User: How can a minibinder cover exposed hydrophobic side chains while also satisfying the polar backbone groups beside them? That is the problem at this site on a Nudix hydrolase domain-containing protein from Pseudomonadota.

Target: MTPPVQPGAILVGVGVIILRDGRVLLGERAGAHGAGTWALPGGHLEFGETVADCARREALEETGLVLHDIAPAPYASDVFADAGQHYVTLFVTAQATGTPAVLEPAKCLGWTWCRWSDLPGPLFAPLQSLHASGFVPAGTA

Starting binder: MEDYEMAIPLEDENGELVYLVKTKDGVKLIKGDEERSIKDPQLAEALQHLWDEYEAEQRRRRR

Modelled complex:
């Protein structure tokens, strides 16, 4: 029988599904965590911050985009029992004004507008979990 | 501060611990001596589900 799992603290983050012309914005991750996978803009939720405020802050910091029409989407829970890690990611959908730029090049190689039905792979685990759940952002058929 | 039988450690943006606890009024967050209710409905729903899953798993492990 496997030994008891003693996970560390649970990481709580926000992923931002930015919609434009029936597509969502994805970027290829760089750096240590999840390098080479495709992910949404996002990051850690700060203590006292709302999910929407986190989404606005992270989108602005990473892409320069100014969000509007932010709406809740499902969350994902990703448990890595062997490593004792647990990630909880809350998602929102949003519209945006501006042109995405790579403002944190150490973390992202570029931004691409993708069809939800034909996403690049591999996906960063929380996004993979959300996509596999059957969730479809409104207006992306 | 009340003694809580169970708390789930979460990590804030600085890697510092914030505890999710169950009270009679629902789940709340504790950082140091500060207790906060969760006003954001999206966050409250997610963390309530996290609590319920954690509690159910702990009951199974005691058997």
């Amino acid at each position: 029988m496997t030994p008891p799992v003693q996970p560390g603290a649970i990481l709580v983050g926000v992923g931002v599904i930015i919609l434009r012309d029936g597509r969502v914005l994805l970027g290829e991750r760089a750096g240590a965590h999840g390098a080479g996978t495709w992910a949404l803009p996002g990051g850690h939720l700060e203590f006292g911050e709302t999910v929407a405020d986190c989404a606005r802050r992270e989108a602005l910091e990473e892409t320069g985009l100014v969000l509007h029409d932010i709406a809740p989407a499902p969350y994902a829970s990703d448990v890595f029992a062997d490593a004792g890690q647990h990630y909880v990611t809350l998602f929102v959908t949003a519209q945006a004004t501006g042109t995405p730029a790579v403002l944190e090049p150490a973390k992202c190689l570029g931004w691409t507008w993708c069809r939800w039905s034909d996403l690049p792979g591999p996906l960063f685990a929380p996004l993979q979990s959300l996509h596999a759940s059957g969730f479809v952002p409104a207006g992306t058929a | 501060m009340e003694d809580y039988e169970m708390a789930i450690p979460l990590e804030d943006e600085n890697g510092e611990l914030v505890y999710l606890v169950k009270t009679k009024d629902g789940v709340k967050l504790i950082k140091g001596d500060e207790e906060r209710s969760i006003k954001d409905p999206q966050l409250a729903e997610a963390l309530q589900h996290l609590w319920d899953e954690y509690e159910a798993e702990q009951r199974r492990r005691r058997r």

Expert: The binder's first strand pairs with target I10, its sheet covers target F47, and its helix lies across target V51, Y75 and L90. All structures and outcomes here are computed predictions, untested by experiment.

User: What does L10Y/E13Y/R36F/D40M do to the binder?

Expert: Computed binding goes down sharply. Originally, binder L10 touches target I10, R36 touches target F47, and E13 and D40 hydrogen-bond to the target backbone. The mutant has no reliable placement, so crowding and lost hydrogen bonds are only possible causes.

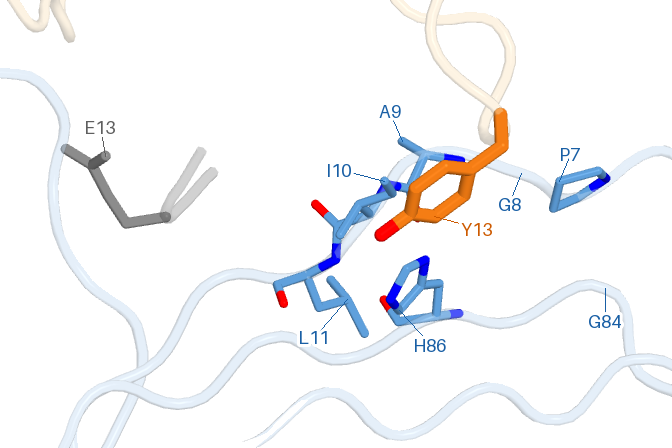
E13Y overlaid on the earlier pose near target A9, I10 and L11, with the old side chain gray, the new orange and target residues blue. Here and below, any dashes link polar atoms that lie close in one sampled model; a bond that most other predictions lack is treated as absent in the text.

User: And L29K/K31M/Q42F/L43N?

Expert: This is a much poorer predicted binder, with no dependable pose. Binder L29 and K31 normally meet target F47. In the helix, phenylalanine cannot reproduce Q42's hydrogen bonds to the backbone of target A73 and F91, while N43 would bring a polar group against target L45 and L90.

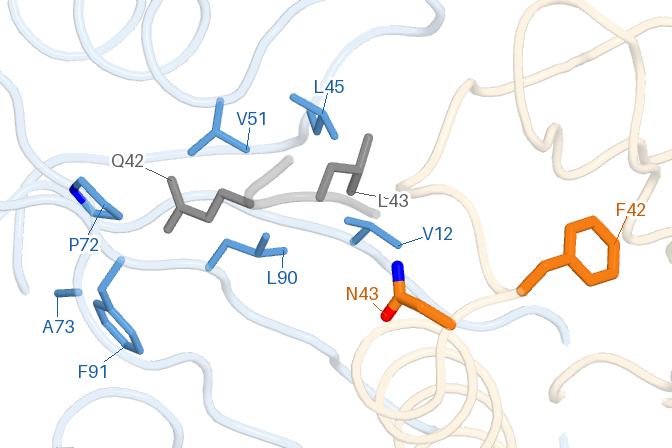
Q42F/L43N overlaid on the earlier pose near target L45, A73, L90 and F91.

User: What about E11Q/E13A?

Expert: The modelled interface improves, making this the baseline. In the first strand, Q11 keeps its pairing with target I10 and adds hydrogen bonds to the backbone of target P4 and Q6. A13 touches target H44 and pairs with the backbone of target L45. Removing E13's negative charge beside target E46 plausibly helps, though neither mutation is tested alone.

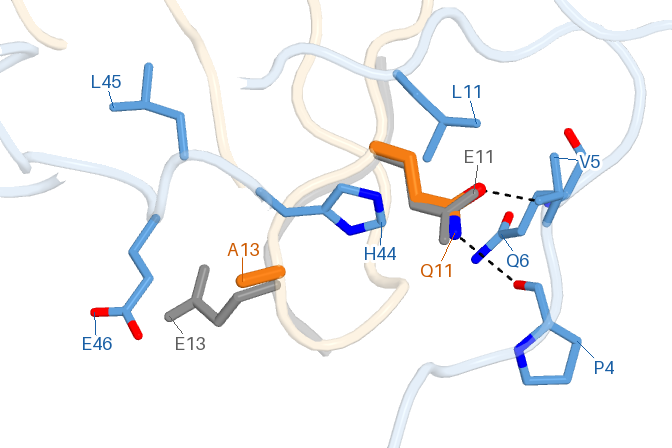
E11Q/E13A with target P4, Q6, H44, L45 and E46.

User: How does N14K/R36L fare?

Expert: It comes out behind in the prediction. Binder loop position 14 loses a glancing contact with target P3, and L36 only grazes target F47, where arginine rested against it. Binder Q42 also loses contact with target L90, so looser packing may be responsible.

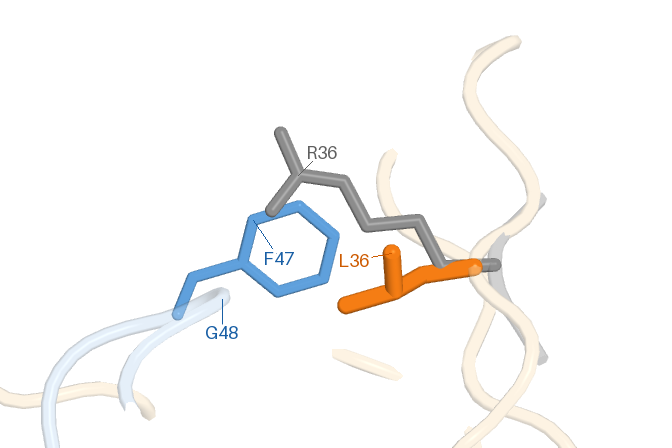
R36L with target F47 and G48.

User: What happens with V18F/D40Q?

Expert: The modelled interface deteriorates greatly. Binder F18 still meets target F47, and Q40 retains the hydrogen bond to target V51. Elsewhere, binder A13 loses its pairing with target L45, suggesting that the larger side chains disturb the first strand's seating.

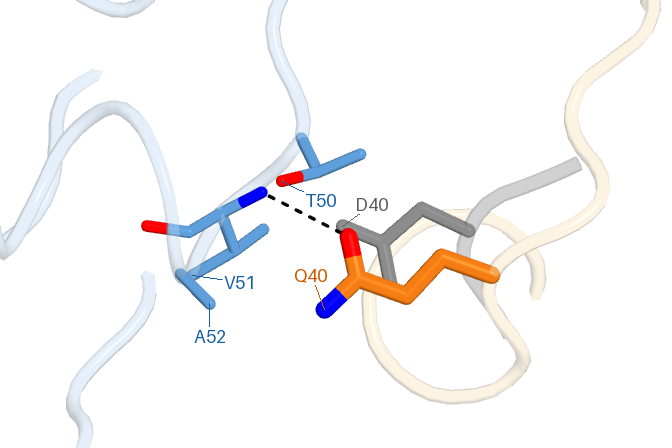
D40Q with target T50, V51 and A52.

User: And M6T/I8V/N14K/I38V?

Expert: Computed binding goes up, and all four join the baseline. The contacts do not explain why. Binder T6 and V38 have no lasting target contact, while V8 and K14 merely brush target I10 and P3, respectively. Binder Q11 gains contact with target A9, but it and A13 lose hydrogen bonds.

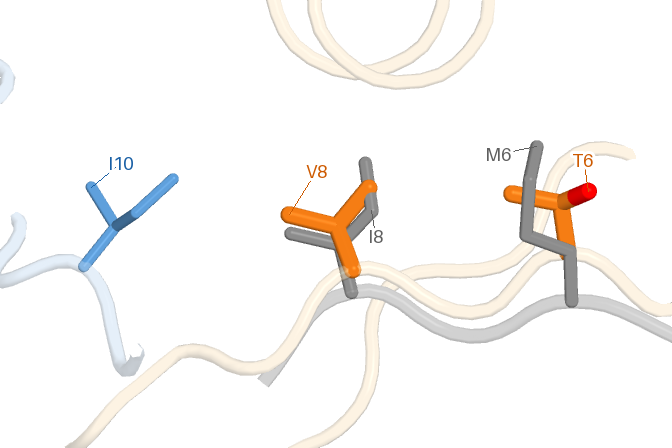
I8V/M6T with target I10.

User: What does A13I/R36N/D40E/L43R give?

Expert: A far poorer predicted binder, without a trustworthy pose. Binder L43 sits among target L45, V51 and L90, a hydrophobic patch that probably suits charged arginine badly. The other mutations alter contacts with target H44, F47 and V51, so the blame may be shared.

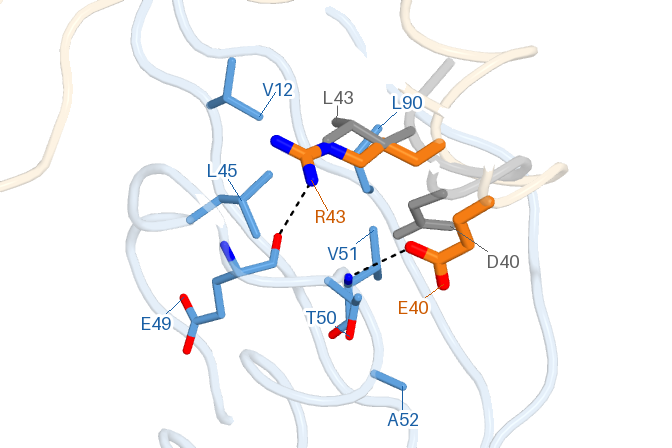
L43R/D40E overlaid on the earlier pose near target L45, T50, V51 and L90.

User: How about P9S/K14S/L17F/L43Q?

Expert: It is predicted to be severely damaging, and no clear arrangement emerges. Binder P9, K14 and L17 lie along the target's N-terminal segment in the baseline. Glutamine at binder position 43 may also be too polar for the patch that leucine covers.

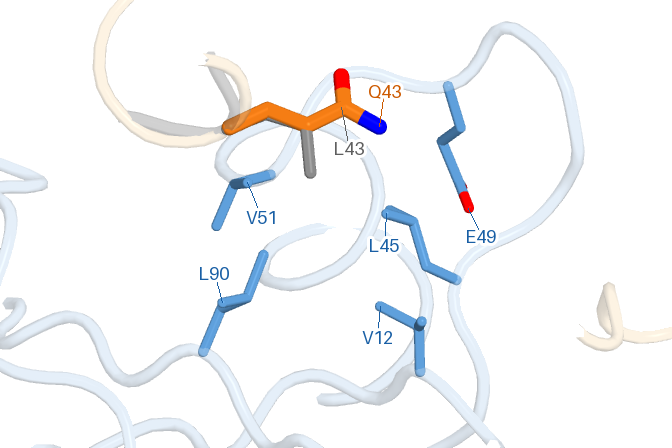
L43Q overlaid on the earlier pose near target L45, V51 and L90.

User: And V18F/Q42E?

Expert: Computed binding drops steeply. Binder F18 retains contact with target F47. E42 stays against target V51 and P72 but loses the hydrogen bonds to target A73 and F91. Glutamine's amide both donates and accepts, whereas charged glutamate only accepts, which may explain that loss.

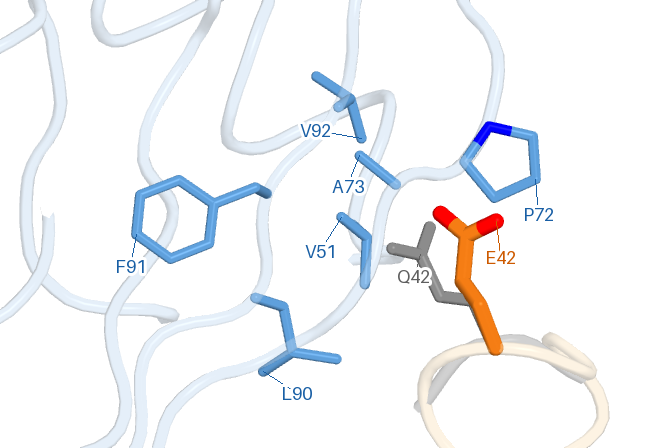
Q42E with target V51, P72, A73 and F91.

User: What about D40N/Q42W?

Expert: This falls far behind in the prediction and cannot be placed reliably. Binder D40 normally bonds to the backbone of target V51, which asparagine might also manage. Tryptophan seems the likelier problem, replacing Q42's slender amide with a bulky ring system.

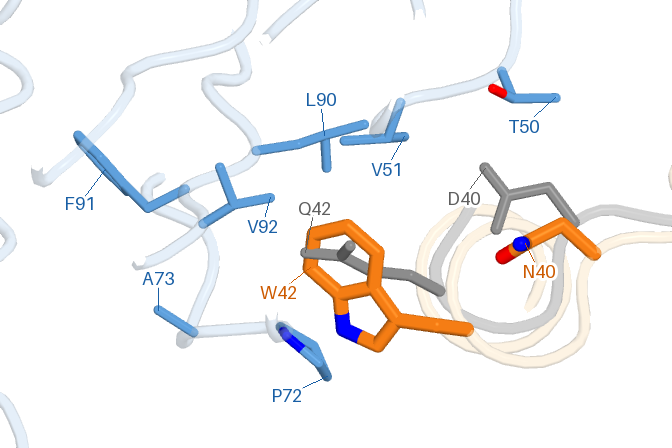
Q42W/D40N overlaid on the earlier pose near target V51, P72, A73 and F91.

User: How does P9F/D12E/R36Q/L43M compare?

Expert: It is a much poorer predicted binder, with an uncertain pose. The mutations alter the first strand, a sheet contact with target F47 and a helix contact with target L90. Methionine keeps binder position 43 hydrophobic, so either shape matters there or the other changes do the harm.

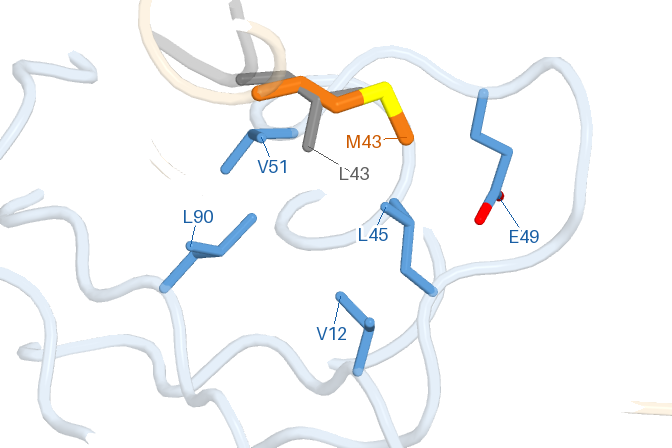
L43M overlaid on the earlier pose near target L45, V51 and L90.

User: And P9L/Q11K/A13N/Q42I?

Expert: The modelled interface deteriorates markedly. Binder L9 and K11 preserve the pairing with target I10, and N13 gains a hydrogen bond to target E46. However, binder I42 has no polar side chain to offer target A73 and F91, a loss that may outweigh the gain.

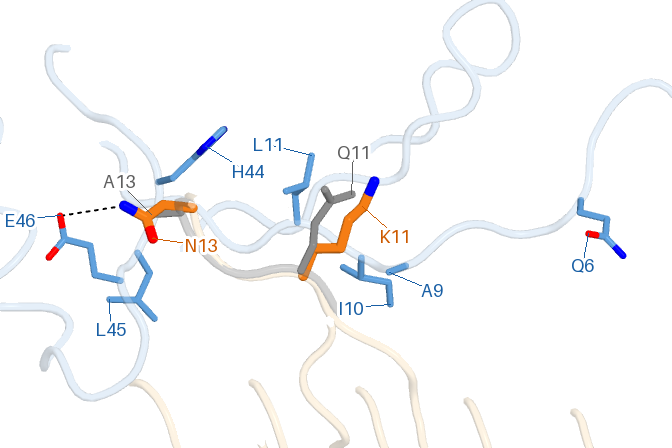
Q11K/A13N with target Q6, I10, H44 and E46.

User: What does D12M/E16D/K28A/R36L do?

Expert: It is predicted to be advantageous and becomes the baseline. Where binder D12 only skimmed the surface, M12 settles against target L45 and F47, and A13 regains its pairing with target L45. Binder L36 touches target F47, while D16 and A28 make no persistent contact. Methionine's hydrophobic packing is the likeliest contributor, especially as R36L also appears in an earlier losing design.

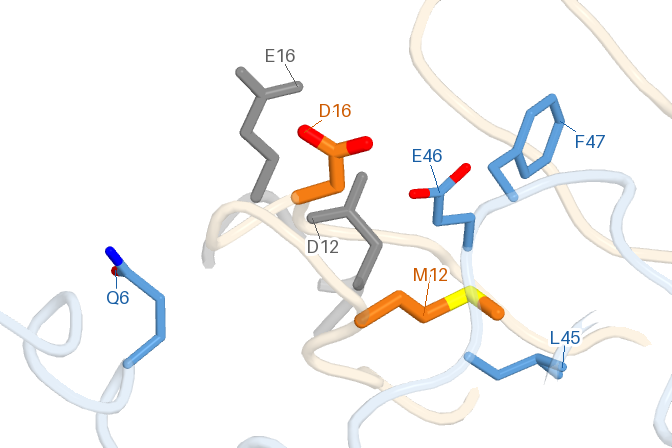
D12M/E16D with target Q6, L45 and F47.

User: And E2K/M12D/A13E/R59K?

Expert: Computed binding goes down. Binder positions 2 and 59 make no lasting target contact. D12 gives up methionine's packing, and E13 loses the pairing with target L45 while returning a negative charge beside target E46. Both reversions plausibly contribute.

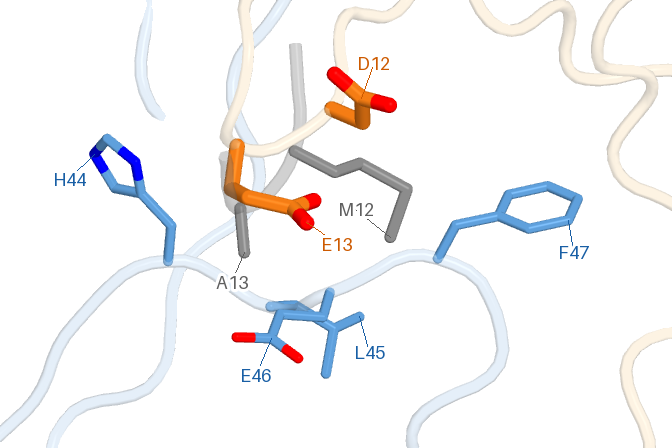
A13E/M12D with target H44, L45, E46 and F47.

User: What about A13Y/E34P?

Expert: The pair is predicted to be highly damaging, leaving no credible pose. Tyrosine may not fit where alanine meets target H44 and E46. Proline, lacking a backbone NH, could distort the binder strand that holds E34 against target F47.

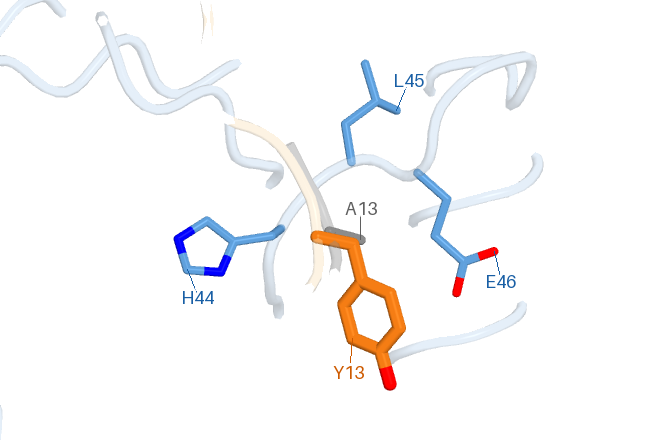
A13Y overlaid on the earlier pose near target H44, L45 and E46.

User: How does L10E/L29E/E34M/L36Y fare?

Expert: It comes out far behind in the prediction, with its placement unresolved. Binder L10 normally touches target V12, and the other three positions surround target F47. Exchanging two leucines for carboxylates probably suits those nonpolar partners poorly.

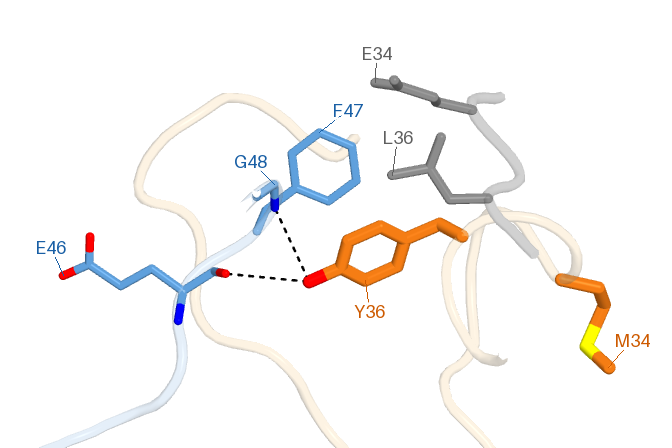
L36Y/E34M overlaid on the earlier pose near target E46, F47 and G48.

User: And L17F/Q42M/A46V/L50Y?

Expert: Computed binding goes down substantially. Binder F17 lies against target A9, V46 and Y50 keep their predecessors' partners, and K14 gains a salt bridge to target E46. Yet binder M42 loses the hydrogen bonds to target A73 and F91, and L43 leaves target L90, apparently costing more than the additions supply.

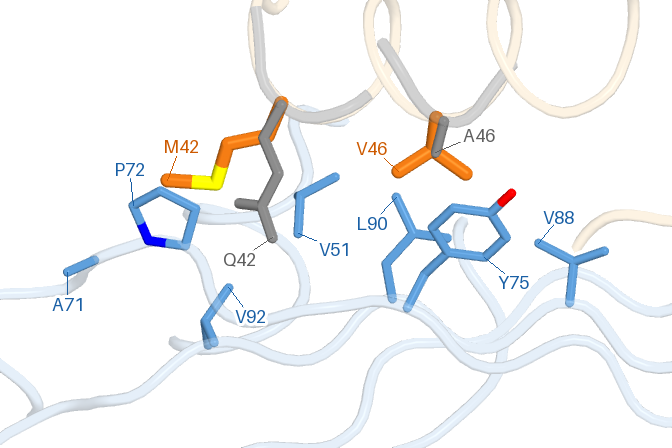
Q42M/A46V with target V51, P72, Y75, L90 and V92.

User: What happens with L17Q/L36R/L43I/A46F?

Expert: The modelled interface deteriorates badly. Binder Q17 has no stable contact, and R36 still meets target F47. In the helix, I43 trades target L90 for T50, while F46 reaches target V88 and binder L50 loses it. Branching and extra bulk may unseat the helix.

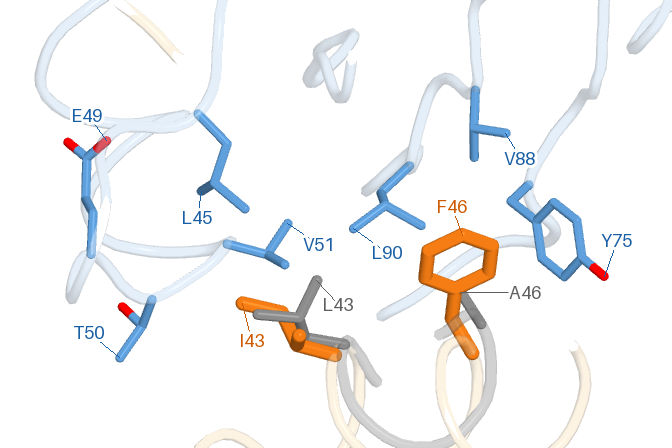
L43I/A46F with target T50, Y75, V88 and L90.

User: Which design is best overall?

Expert: The one combining E11Q/E13A, M6T/I8V/N14K/I38V and D12M/E16D/K28A/R36L. It is a far better predicted binder than the start, with a confidently modelled interface.

Its sequence: MEDYETAVPLQMAKGDLVYLVKTKDGVALIKGDEELSVKDPQLAEALQHLWDEYEAEQRRRRR

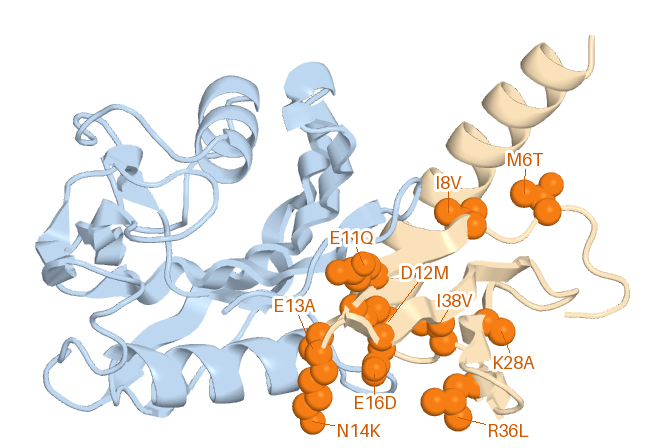
The final complex, with the target pale blue, the binder pale orange and side chains that differ from the start as orange spheres.

User: What does this target want from a binder?

Expert: The predictions favor a first strand whose backbone pairs with target I10, V12 and L45. That strand carries a neutral amide at position 11, a flexible hydrophobic side chain at 12 and a small, uncharged one at 13. Binder M12, V18, L29 and L36 provide nonpolar cover for target F47.

Around the helix, they favor binder D40 and Q42 for hydrogen bonds to the target backbone, L43 against target L45, V51 and L90, small A46 against target Y75, and L50 against target I10 and V88.

Since the mutations come in groups, each preference is an inference. Still, the predictions argue against acid or bulk at binder position 13, carboxylates replacing interface leucines, larger residues at 18 or 46, and above all replacing Q42 or L43, where every substitution tried accompanies a large fall in computed binding.